User: The target is a ParB/Sulfiredoxin domain-containing protein from Chitinophagaceae: MLKIISKENLATFIVENEIALIPTHAKLSLPIINRMYRKMSAGIRFPAIKVEGRLICDGHHRYLASLLAKFPLERIPGMITSATSGVQWTSVCFEETDWDTSEEINFLNAQDAEYNNIDIAELAVLLQ

The starting design is a 73-residue minibinder: MSRIKEVDPKIDGDVITLTVTYEDGTTQTLERKVEVDAKGRRSAKFTGDIPYVKSIVARAIDPNTVEVQLNTH

Computed backbone of the complex, before any changes:
């Protein structure tokens, strides 16, 4: 179990594993993946990802986090558009920049707690 | 910051309109022309200033019915 997901260990994971689903985003946020990885490692459940064929329509960050944490997520049918195209995982840019603000992180923590039927204080204890 | 309470899609010809209602009671209207993929499916992708959502995909499943998908992390 990795304590922190770095660009380096994520790149190694991608090369060493055959990842079943195909990304449709060129960039992902490493801090978001890390937050979801920590939550999943603590037993926090997340909603199903959305898939059409082998293409990820919704949930790229939580999909990768789920593979790293060995915490399988459900899959439900998704919708692609004419602009949607698969890329290779090796070509995805994992940005160090956190795409979420502190306010958004607080909101998502409350949402995650609600989805898991726990108080936000219980979530905070689990993530210590 | 207010999250989406409801998305009401409509289609008229080649234009999909979304009426987005937020939990604070405010509304936003978004319009996009449909695009047709290689399999003939008519859809539109809405991006931009939508709190807590990366995008919304809308697909016409028949001449009068539009399905929506909210995309997040």
């Amino acid at each position: 179990m990795l304590k922190i997901i770095s660009k380096e260990n994520l790149a190694t994971f991608i090369v060493e594993n055959e990842i079943a689903l195909i990304p449709t985003h060129a960039k992902l946020s490493l801090p978001i993946i890390n937050r979801m990885y920590r939550k999943m490692s603590a037993g926090i459940r997340f909603p199903a990802i959305k898939v059409e064929g082998r293409l990820i329509c919704d949930g790229h960050h939580r999909y990768l986090a789920s593979l790293l944490a060995k915490f399988p997520l459900e899959r439900i049918p998704g919708m692609i558009t004419s602009a949607t195209s698969g890329v290779q995982w090796t070509s995805v840019c994992f940005e160090e920049t956190d795409w979420d603000t502190s306010e958004e992180i607080n909101f998502l923590n409350a949402q995650d707690a609600e989805y898991n039927n726990i108080d936000i204080a219980e979530l905070a204890v689990l993530l210590q | 910051m207010s999250r989406i309470k409801e998305v009401d899609p409509k289609i008229d010809g080649d234009v999909i309109t979304l009426t987005v209602t937020y939990e604070d009671g405010t509304t936003q209207t978004l319009e996009r022309k449909v695009e047709v993929d290689a399999k003939g499916r008519r859809s539109a992708k809405f991006t931009g200033d939508i709190p807590y959502v990366k995008s919304i995909v809308a697909r016409a499943i028949d001449p009068n019915t539009v399905e929506v998908q909210l995309n997040t992390h």

Where do they meet?

Expert: The binder's strands lie against the target's Gly78 to Ser82 loop, its tail reaches target His60 to Arg62, and its Met1, Arg3 and Tyr52 meet the target helix bearing Glu103, Glu104 and Phe107. All structures and binding effects here are computed, so experiments might show something different.

User: The start is the current lead. What happens with binder Asn71 to Lys and His73 to Tyr?

Expert: This candidate comes out far behind in the prediction, with no reliable placement. In the lead, Asn71 touches target Asp58, while terminal His73 nestles against target Ile32 and His61 and hydrogen-bonds to Asp100. Larger residues may crowd this site.

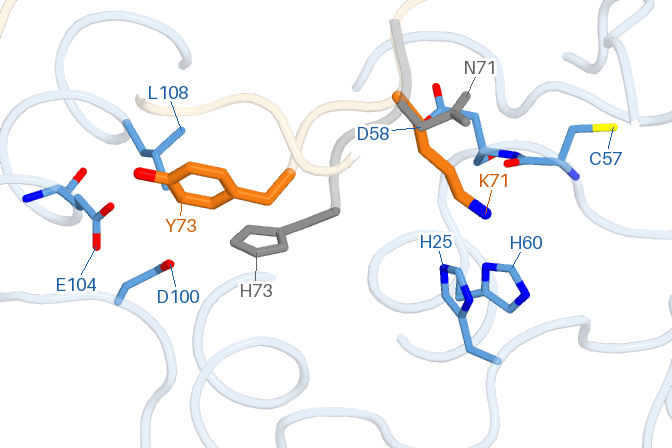
Asn71 to Lys and His73 to Tyr on the earlier pose near target Asp58, His60 and Asp100, with old side chains gray, new ones orange and target residues blue. In every panel, a dashed line is a polar contact in that particular model; the text goes by what most predictions agree on, which may be fewer bonds.

User: Arg32 to Lys, with His73 to Asn?

Expert: Both are predicted to be tolerated, leaving the lead unchanged. Strand position 32 makes no lasting contact either way. Asn73 keeps the backbone hydrogen bonds to target His61 and Arg62 but loses those to His60 and Asp100. Binder Lys54 gains a salt bridge to target Asp100, perhaps compensating.

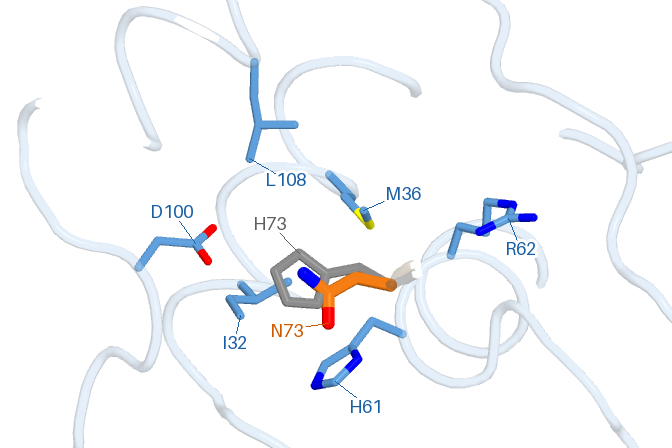
His73 to Asn near target Ile32, His61 and Arg62.

User: In the last strand, Gln69 to Arg and Leu70 to Gln?

Expert: The modelled interface deteriorates, and the pose becomes uncertain. Gln69 normally hydrogen-bonds to the target's Met79 backbone, and Leu70's backbone to target Lys50. Arginine might be repelled by that lysine, though neither mutation is tested alone.

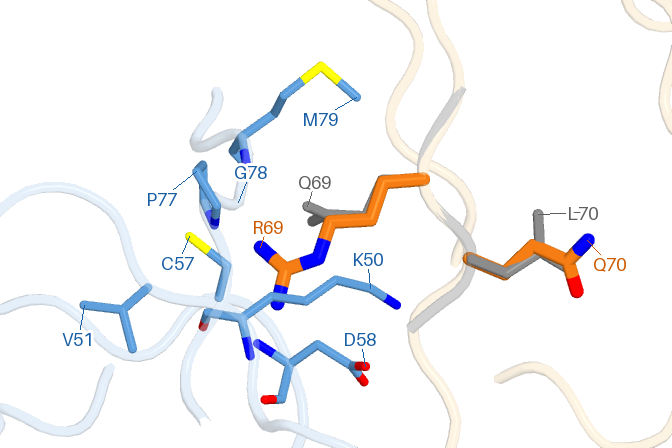
Gln69 to Arg and Leu70 to Gln on the earlier pose, near target Lys50 and Met79.

User: What about Arg59 to Tyr and Gln69 to Glu?

Expert: The prediction is about level, so the lead stays. Replacing strand residue Arg59 removes links to target Glu52, Met79 and Ile80; tyrosine touches target Ala83 instead. Glu69 loses steady contact. The binder shifts, and new hydrogen bonds from its Glu67 to target Ser82 may offset the losses.

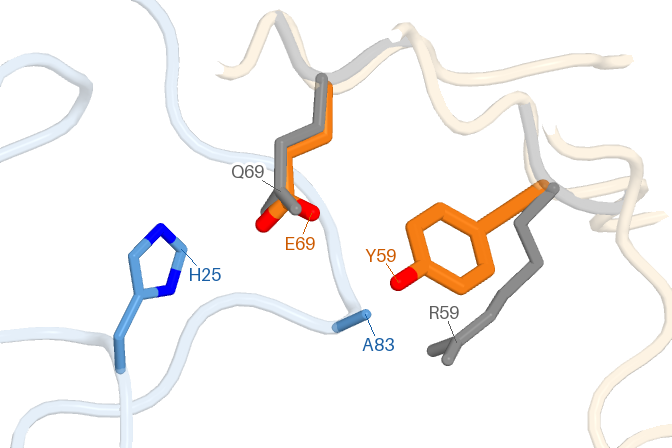
Arg59 to Tyr and Gln69 to Glu, with the old binder on the new pose, near target His25 and Ala83.

User: Glu67 to Arg and Leu70 to Phe?

Expert: These strand mutations are predicted to be tolerated, without gain. Arg67 rests on target Met79 as glutamate does, suggesting charge matters little there. Position 70 bonds to target Lys50 through its backbone, which phenylalanine preserves.

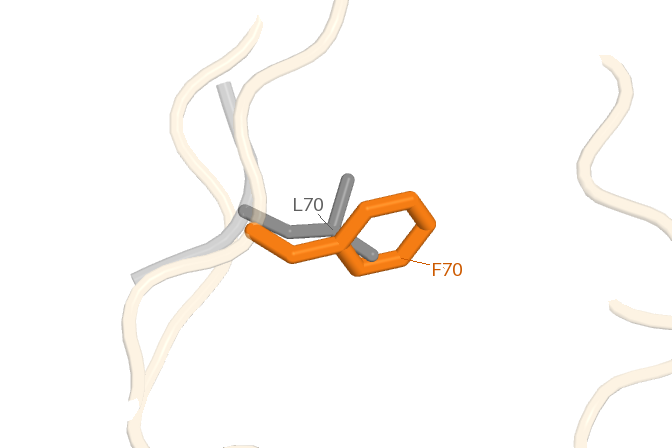
Leu70 to Phe, with no target residue near enough to draw.

User: Glu67 to Trp, together with His73 to Tyr?

Expert: The pair is predicted to be very damaging, and no dependable pose emerges. Tryptophan adds bulk beside target Met79, but Tyr73 recurs from the first candidate, strengthening the suspicion that it fits poorly by target His61.

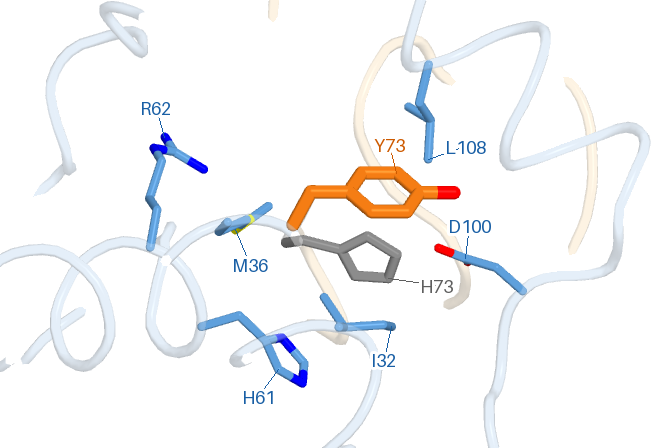
His73 to Tyr near target Ile32, Met36 and His61.

User: Val68 to Leu, Asn71 to Tyr and His73 to Ala?

Expert: The modelled interface deteriorates sharply, leaving the placement unresolved. Val68 only grazes target Met79. Tyrosine might crowd target Asp58, while alanine would offer target Ile32 and His61 little surface, but these effects cannot be separated.

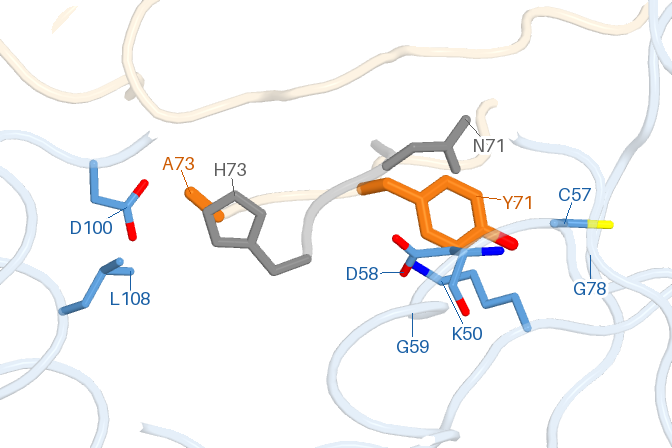
Asn71 to Tyr and His73 to Ala on the earlier pose, near target Asp58 and Asp100.

User: On neighbouring strands, Glu35 to Tyr and Arg41 to Pro?

Expert: This candidate comes out far ahead in the prediction and becomes the current lead. Glu35's hydrogen bond to target Ser82 and Arg41's salt bridge to target Glu52 disappear, and neither replacement makes steady contact. Elsewhere, binder Met1, Ser43 and Pro51 gain contact with target Phe107, Thr81 and Glu104, respectively, while some other contacts lapse. The binder may seat better, but the contacts don't fully explain the gain.

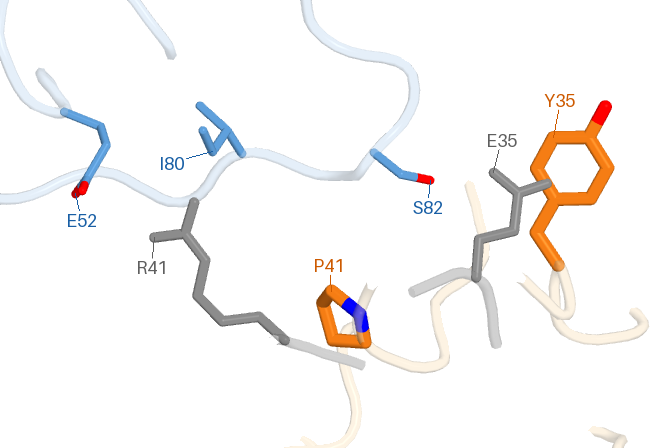
Glu35 to Tyr and Arg41 to Pro near target Glu52 and Ser82.

User: Ser43 to Thr, Lys54 to Arg and His73 to Asn?

Expert: The modelled interface improves, and all three carry forward. On its strand, Lys54 only brushes the target, whereas Arg54 lies against target Trp99 and forms a salt bridge with Asp100. Arginine's flat, charged tip suits that aromatic and acidic pair, a plausible source of the gain. Thr43 loosens contact with target Thr81, and Asn73 releases target Asp100 but keeps its backbone bonds.

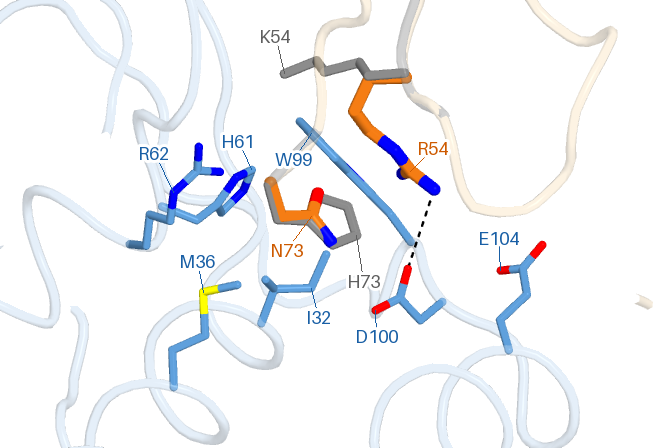
Lys54 to Arg and His73 to Asn near target His61, Trp99 and Asp100.

User: Pro41 to Glu, Tyr52 to Ile and Ser55 to Glu?

Expert: The prediction puts this far behind, without a trustworthy pose. In the lead, loop residue Tyr52 leans on target Phe107, while strand residues Pro41 and Ser55 make no lasting contact. Those contacts don't identify the cause.

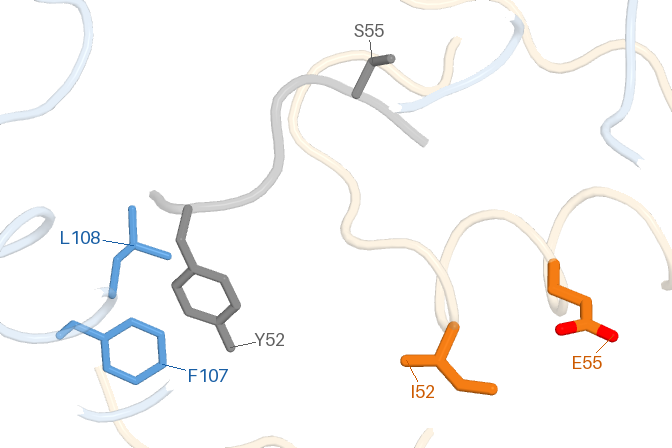
Tyr52 to Ile and Ser55 to Glu on the earlier pose, near target Phe107 and Leu108.

User: Arg3 to Lys, Pro51 to Ile and Gln69 to Met?

Expert: Together they are predicted to be severely damaging, with no settled pose. All three alter existing contacts: Arg3 with target Phe107 and Glu114, Pro51 with target Glu104, and Gln69 with target Met79. Methionine cannot replace glutamine's side-chain hydrogen bonding, which may contribute.

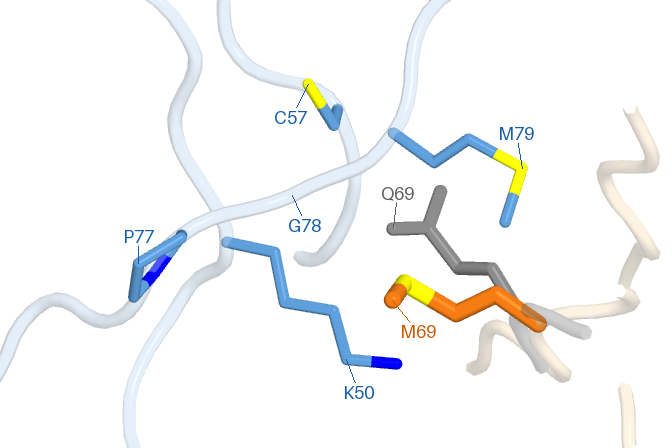
Gln69 to Met near target Lys50 and Met79.

User: Tyr52 to Phe and Val68 to Tyr?

Expert: This one comes out behind in the prediction. Phe52 extends contact from target Phe107 to Glu104 and Leu108, but binder Pro51 loses target Glu104. Tyr68, like valine, only skims target Met79. The contacts leave the decline largely unexplained.

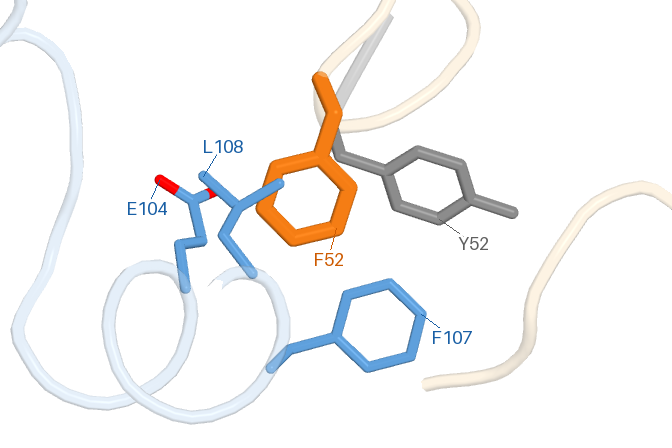
Tyr52 to Phe near target Glu104, Phe107 and Leu108.

User: Arg3 to Gln, Tyr52 to Gln and Glu67 to Asn?

Expert: The modelled interface deteriorates greatly. Gln3 touches target Phe107 and Gln111 but lacks arginine's salt bridge to Glu114. Gln52 still meets target Phe107, and Asn67 remains peripheral. Lost charge pairing and a more polar partner for that aromatic ring could both matter.

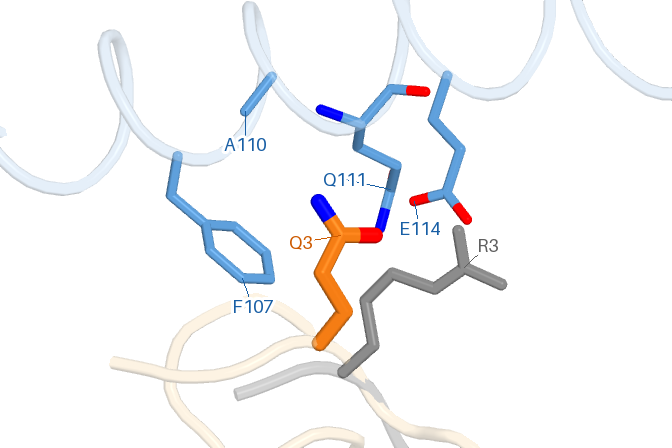
Arg3 to Gln near target Phe107, Gln111 and Glu114.

User: Pro41 to Glu and Tyr52 to Ile, keeping Ser55?

Expert: The pair is predicted to be advantageous and becomes the current lead. Glu41 adds a hydrogen bond to the target's Ser82 backbone. Ile52 contacts target Glu104 and Leu108 as well as Phe107, so its compact, nonpolar branch seems to suit this helix face. The earlier candidate with this pair differs only by Ser55 to Glu, which implicates that mutation in its large predicted loss.

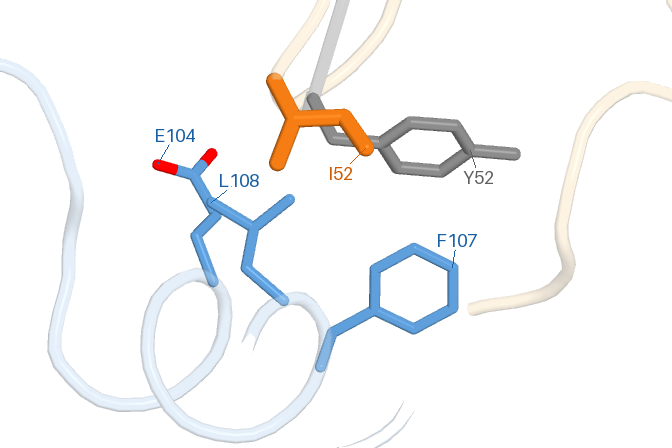
Tyr52 to Ile near target Glu104, Phe107 and Leu108.

User: In the loops and tail, Ala38 to Pro, Ile52 to Tyr and Asn73 to Tyr?

Expert: This candidate falls far behind in the prediction and cannot be placed reliably. Ala38 hardly reaches target Ser82, whereas Ile52 and Asn73 both sit against target helices. Tyr73 again accompanies a lost pose, consistent with crowding near target Ile32 and His61, although it never appears alone.

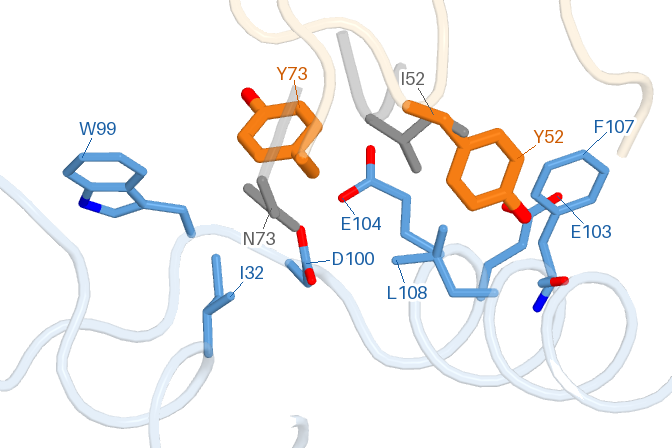
Ile52 to Tyr and Asn73 to Tyr on the earlier pose, near target Ile32, Asp100 and Phe107.

User: Ile52 to Tyr and Arg54 to Lys?

Expert: These reversions are predicted to be damaging. Tyr52 retains target Phe107 but loses Glu104 and Leu108. Lys54 keeps the salt bridge to target Asp100 but leaves Trp99, suggesting that charge alone does not replace arginine.

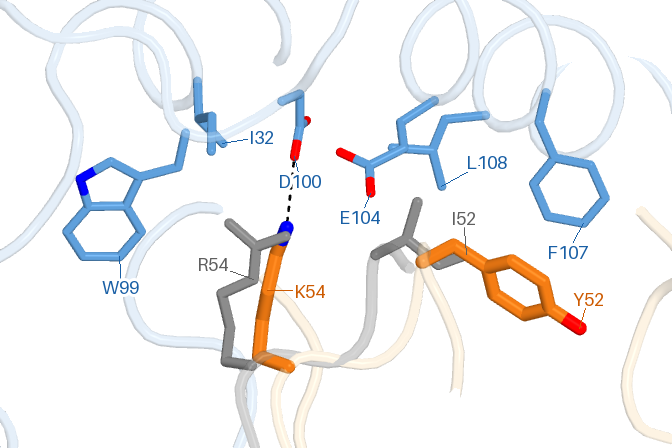
Ile52 to Tyr and Arg54 to Lys near target Trp99, Asp100 and Phe107.

User: Along the strands, Arg59 to Met, Val68 to Leu and Asn71 to Lys?

Expert: The modelled interface deteriorates badly. Met59 abandons arginine's contacts with target Met79, Thr81 and the Ile80 backbone, and Leu68 makes no steady contact. Lys71 trades a hydrogen bond to target His25 for one to the Cys57 backbone. The binder shifts, apparently loosening its hold on the target loop.

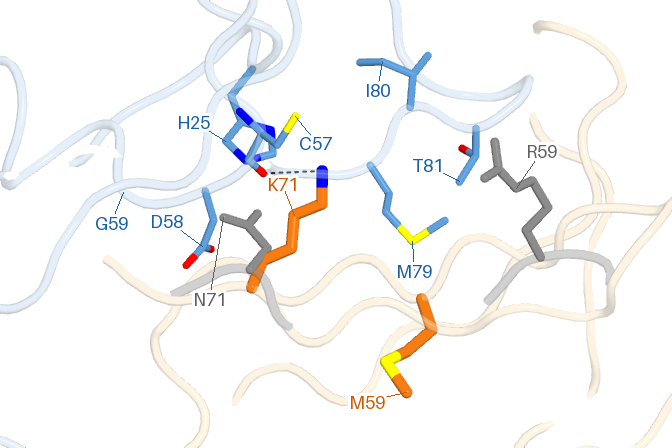
Arg59 to Met and Asn71 to Lys near target His25, Cys57 and Ile80.

User: Lys39 to Ala and Ile52 to Tyr?

Expert: They are predicted to be tolerated, and the lead stands. Loop residue 39 loses target Ser82, and Tyr52 again touches only target Phe107, while binder Leu70 regains its backbone bond to target Lys50. Since Tyr52 is acceptable here, Arg54 to Lys is the likelier cause of the double reversion's decline.

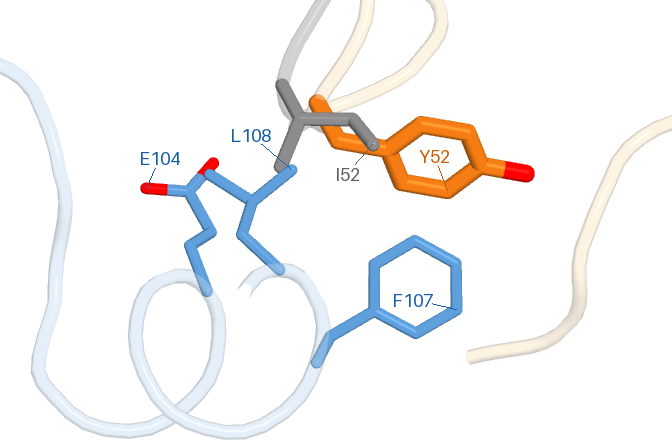
Ile52 to Tyr near target Glu104, Phe107 and Leu108.

User: Ile52 to Val and Arg59 to Met?

Expert: The candidate comes out far behind in the prediction, with no credible pose. Valine offers the target helix less surface, and methionine cannot supply arginine's hydrogen bond to target Ile80. Both Met59 candidates fare poorly, though each carries other mutations.

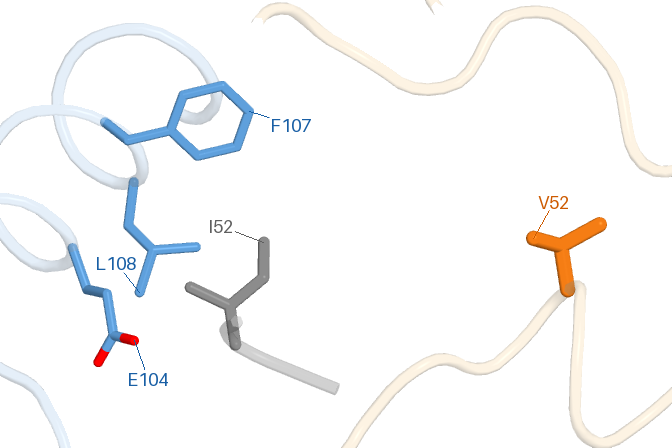
Ile52 to Val on the earlier pose, near target Glu104, Phe107 and Leu108.

User: Which design is best overall?

Expert: The current lead, far ahead of the start in the prediction, carries Glu35 to Tyr, Arg41 to Glu, Ser43 to Thr, Tyr52 to Ile, Lys54 to Arg and His73 to Asn: MSRIKEVDPKIDGDVITLTVTYEDGTTQTLERKVYVDAKGERTAKFTGDIPIVRSIVARAIDPNTVEVQLNTN

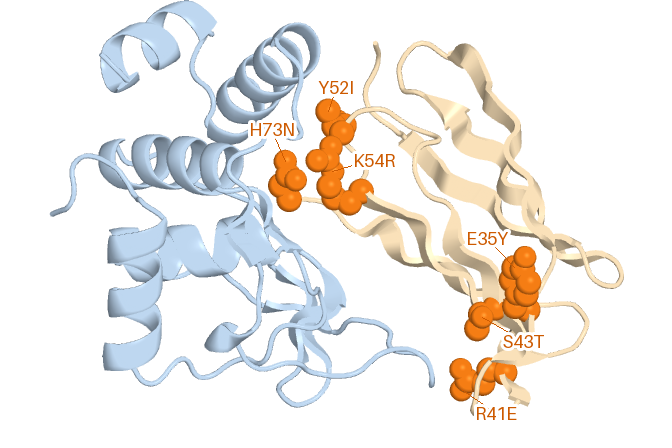
The final complex, with the target pale blue, the binder pale orange and side chains differing from the start as orange spheres.

User: What does this target want from a binder?

Expert: The predictions favor arginine at binder position 54, serving both target Trp99 and Asp100. Target Phe107 and its helix are covered by binder Met1, Arg3, Pro51 and a largely nonpolar residue at 52, where isoleucine works and tyrosine can be tolerated.

Along the target's Met79 to Ser82 loop, they favor hydrogen-bonding side chains: binder Glu41, Arg59 and Gln69. At the tail, binder Thr72 bonds to target Asp58 and Arg62, beside asparagine at 71 and asparagine or histidine at 73. Binder positions 32, 67 and 70 allow some variation.

The predictions argue most directly against glutamate at binder position 55. Tyrosine at 73, methionine at 59, larger residues at 71 and replacements for Arg3 also look worth avoiding, though that evidence comes only from combined mutations.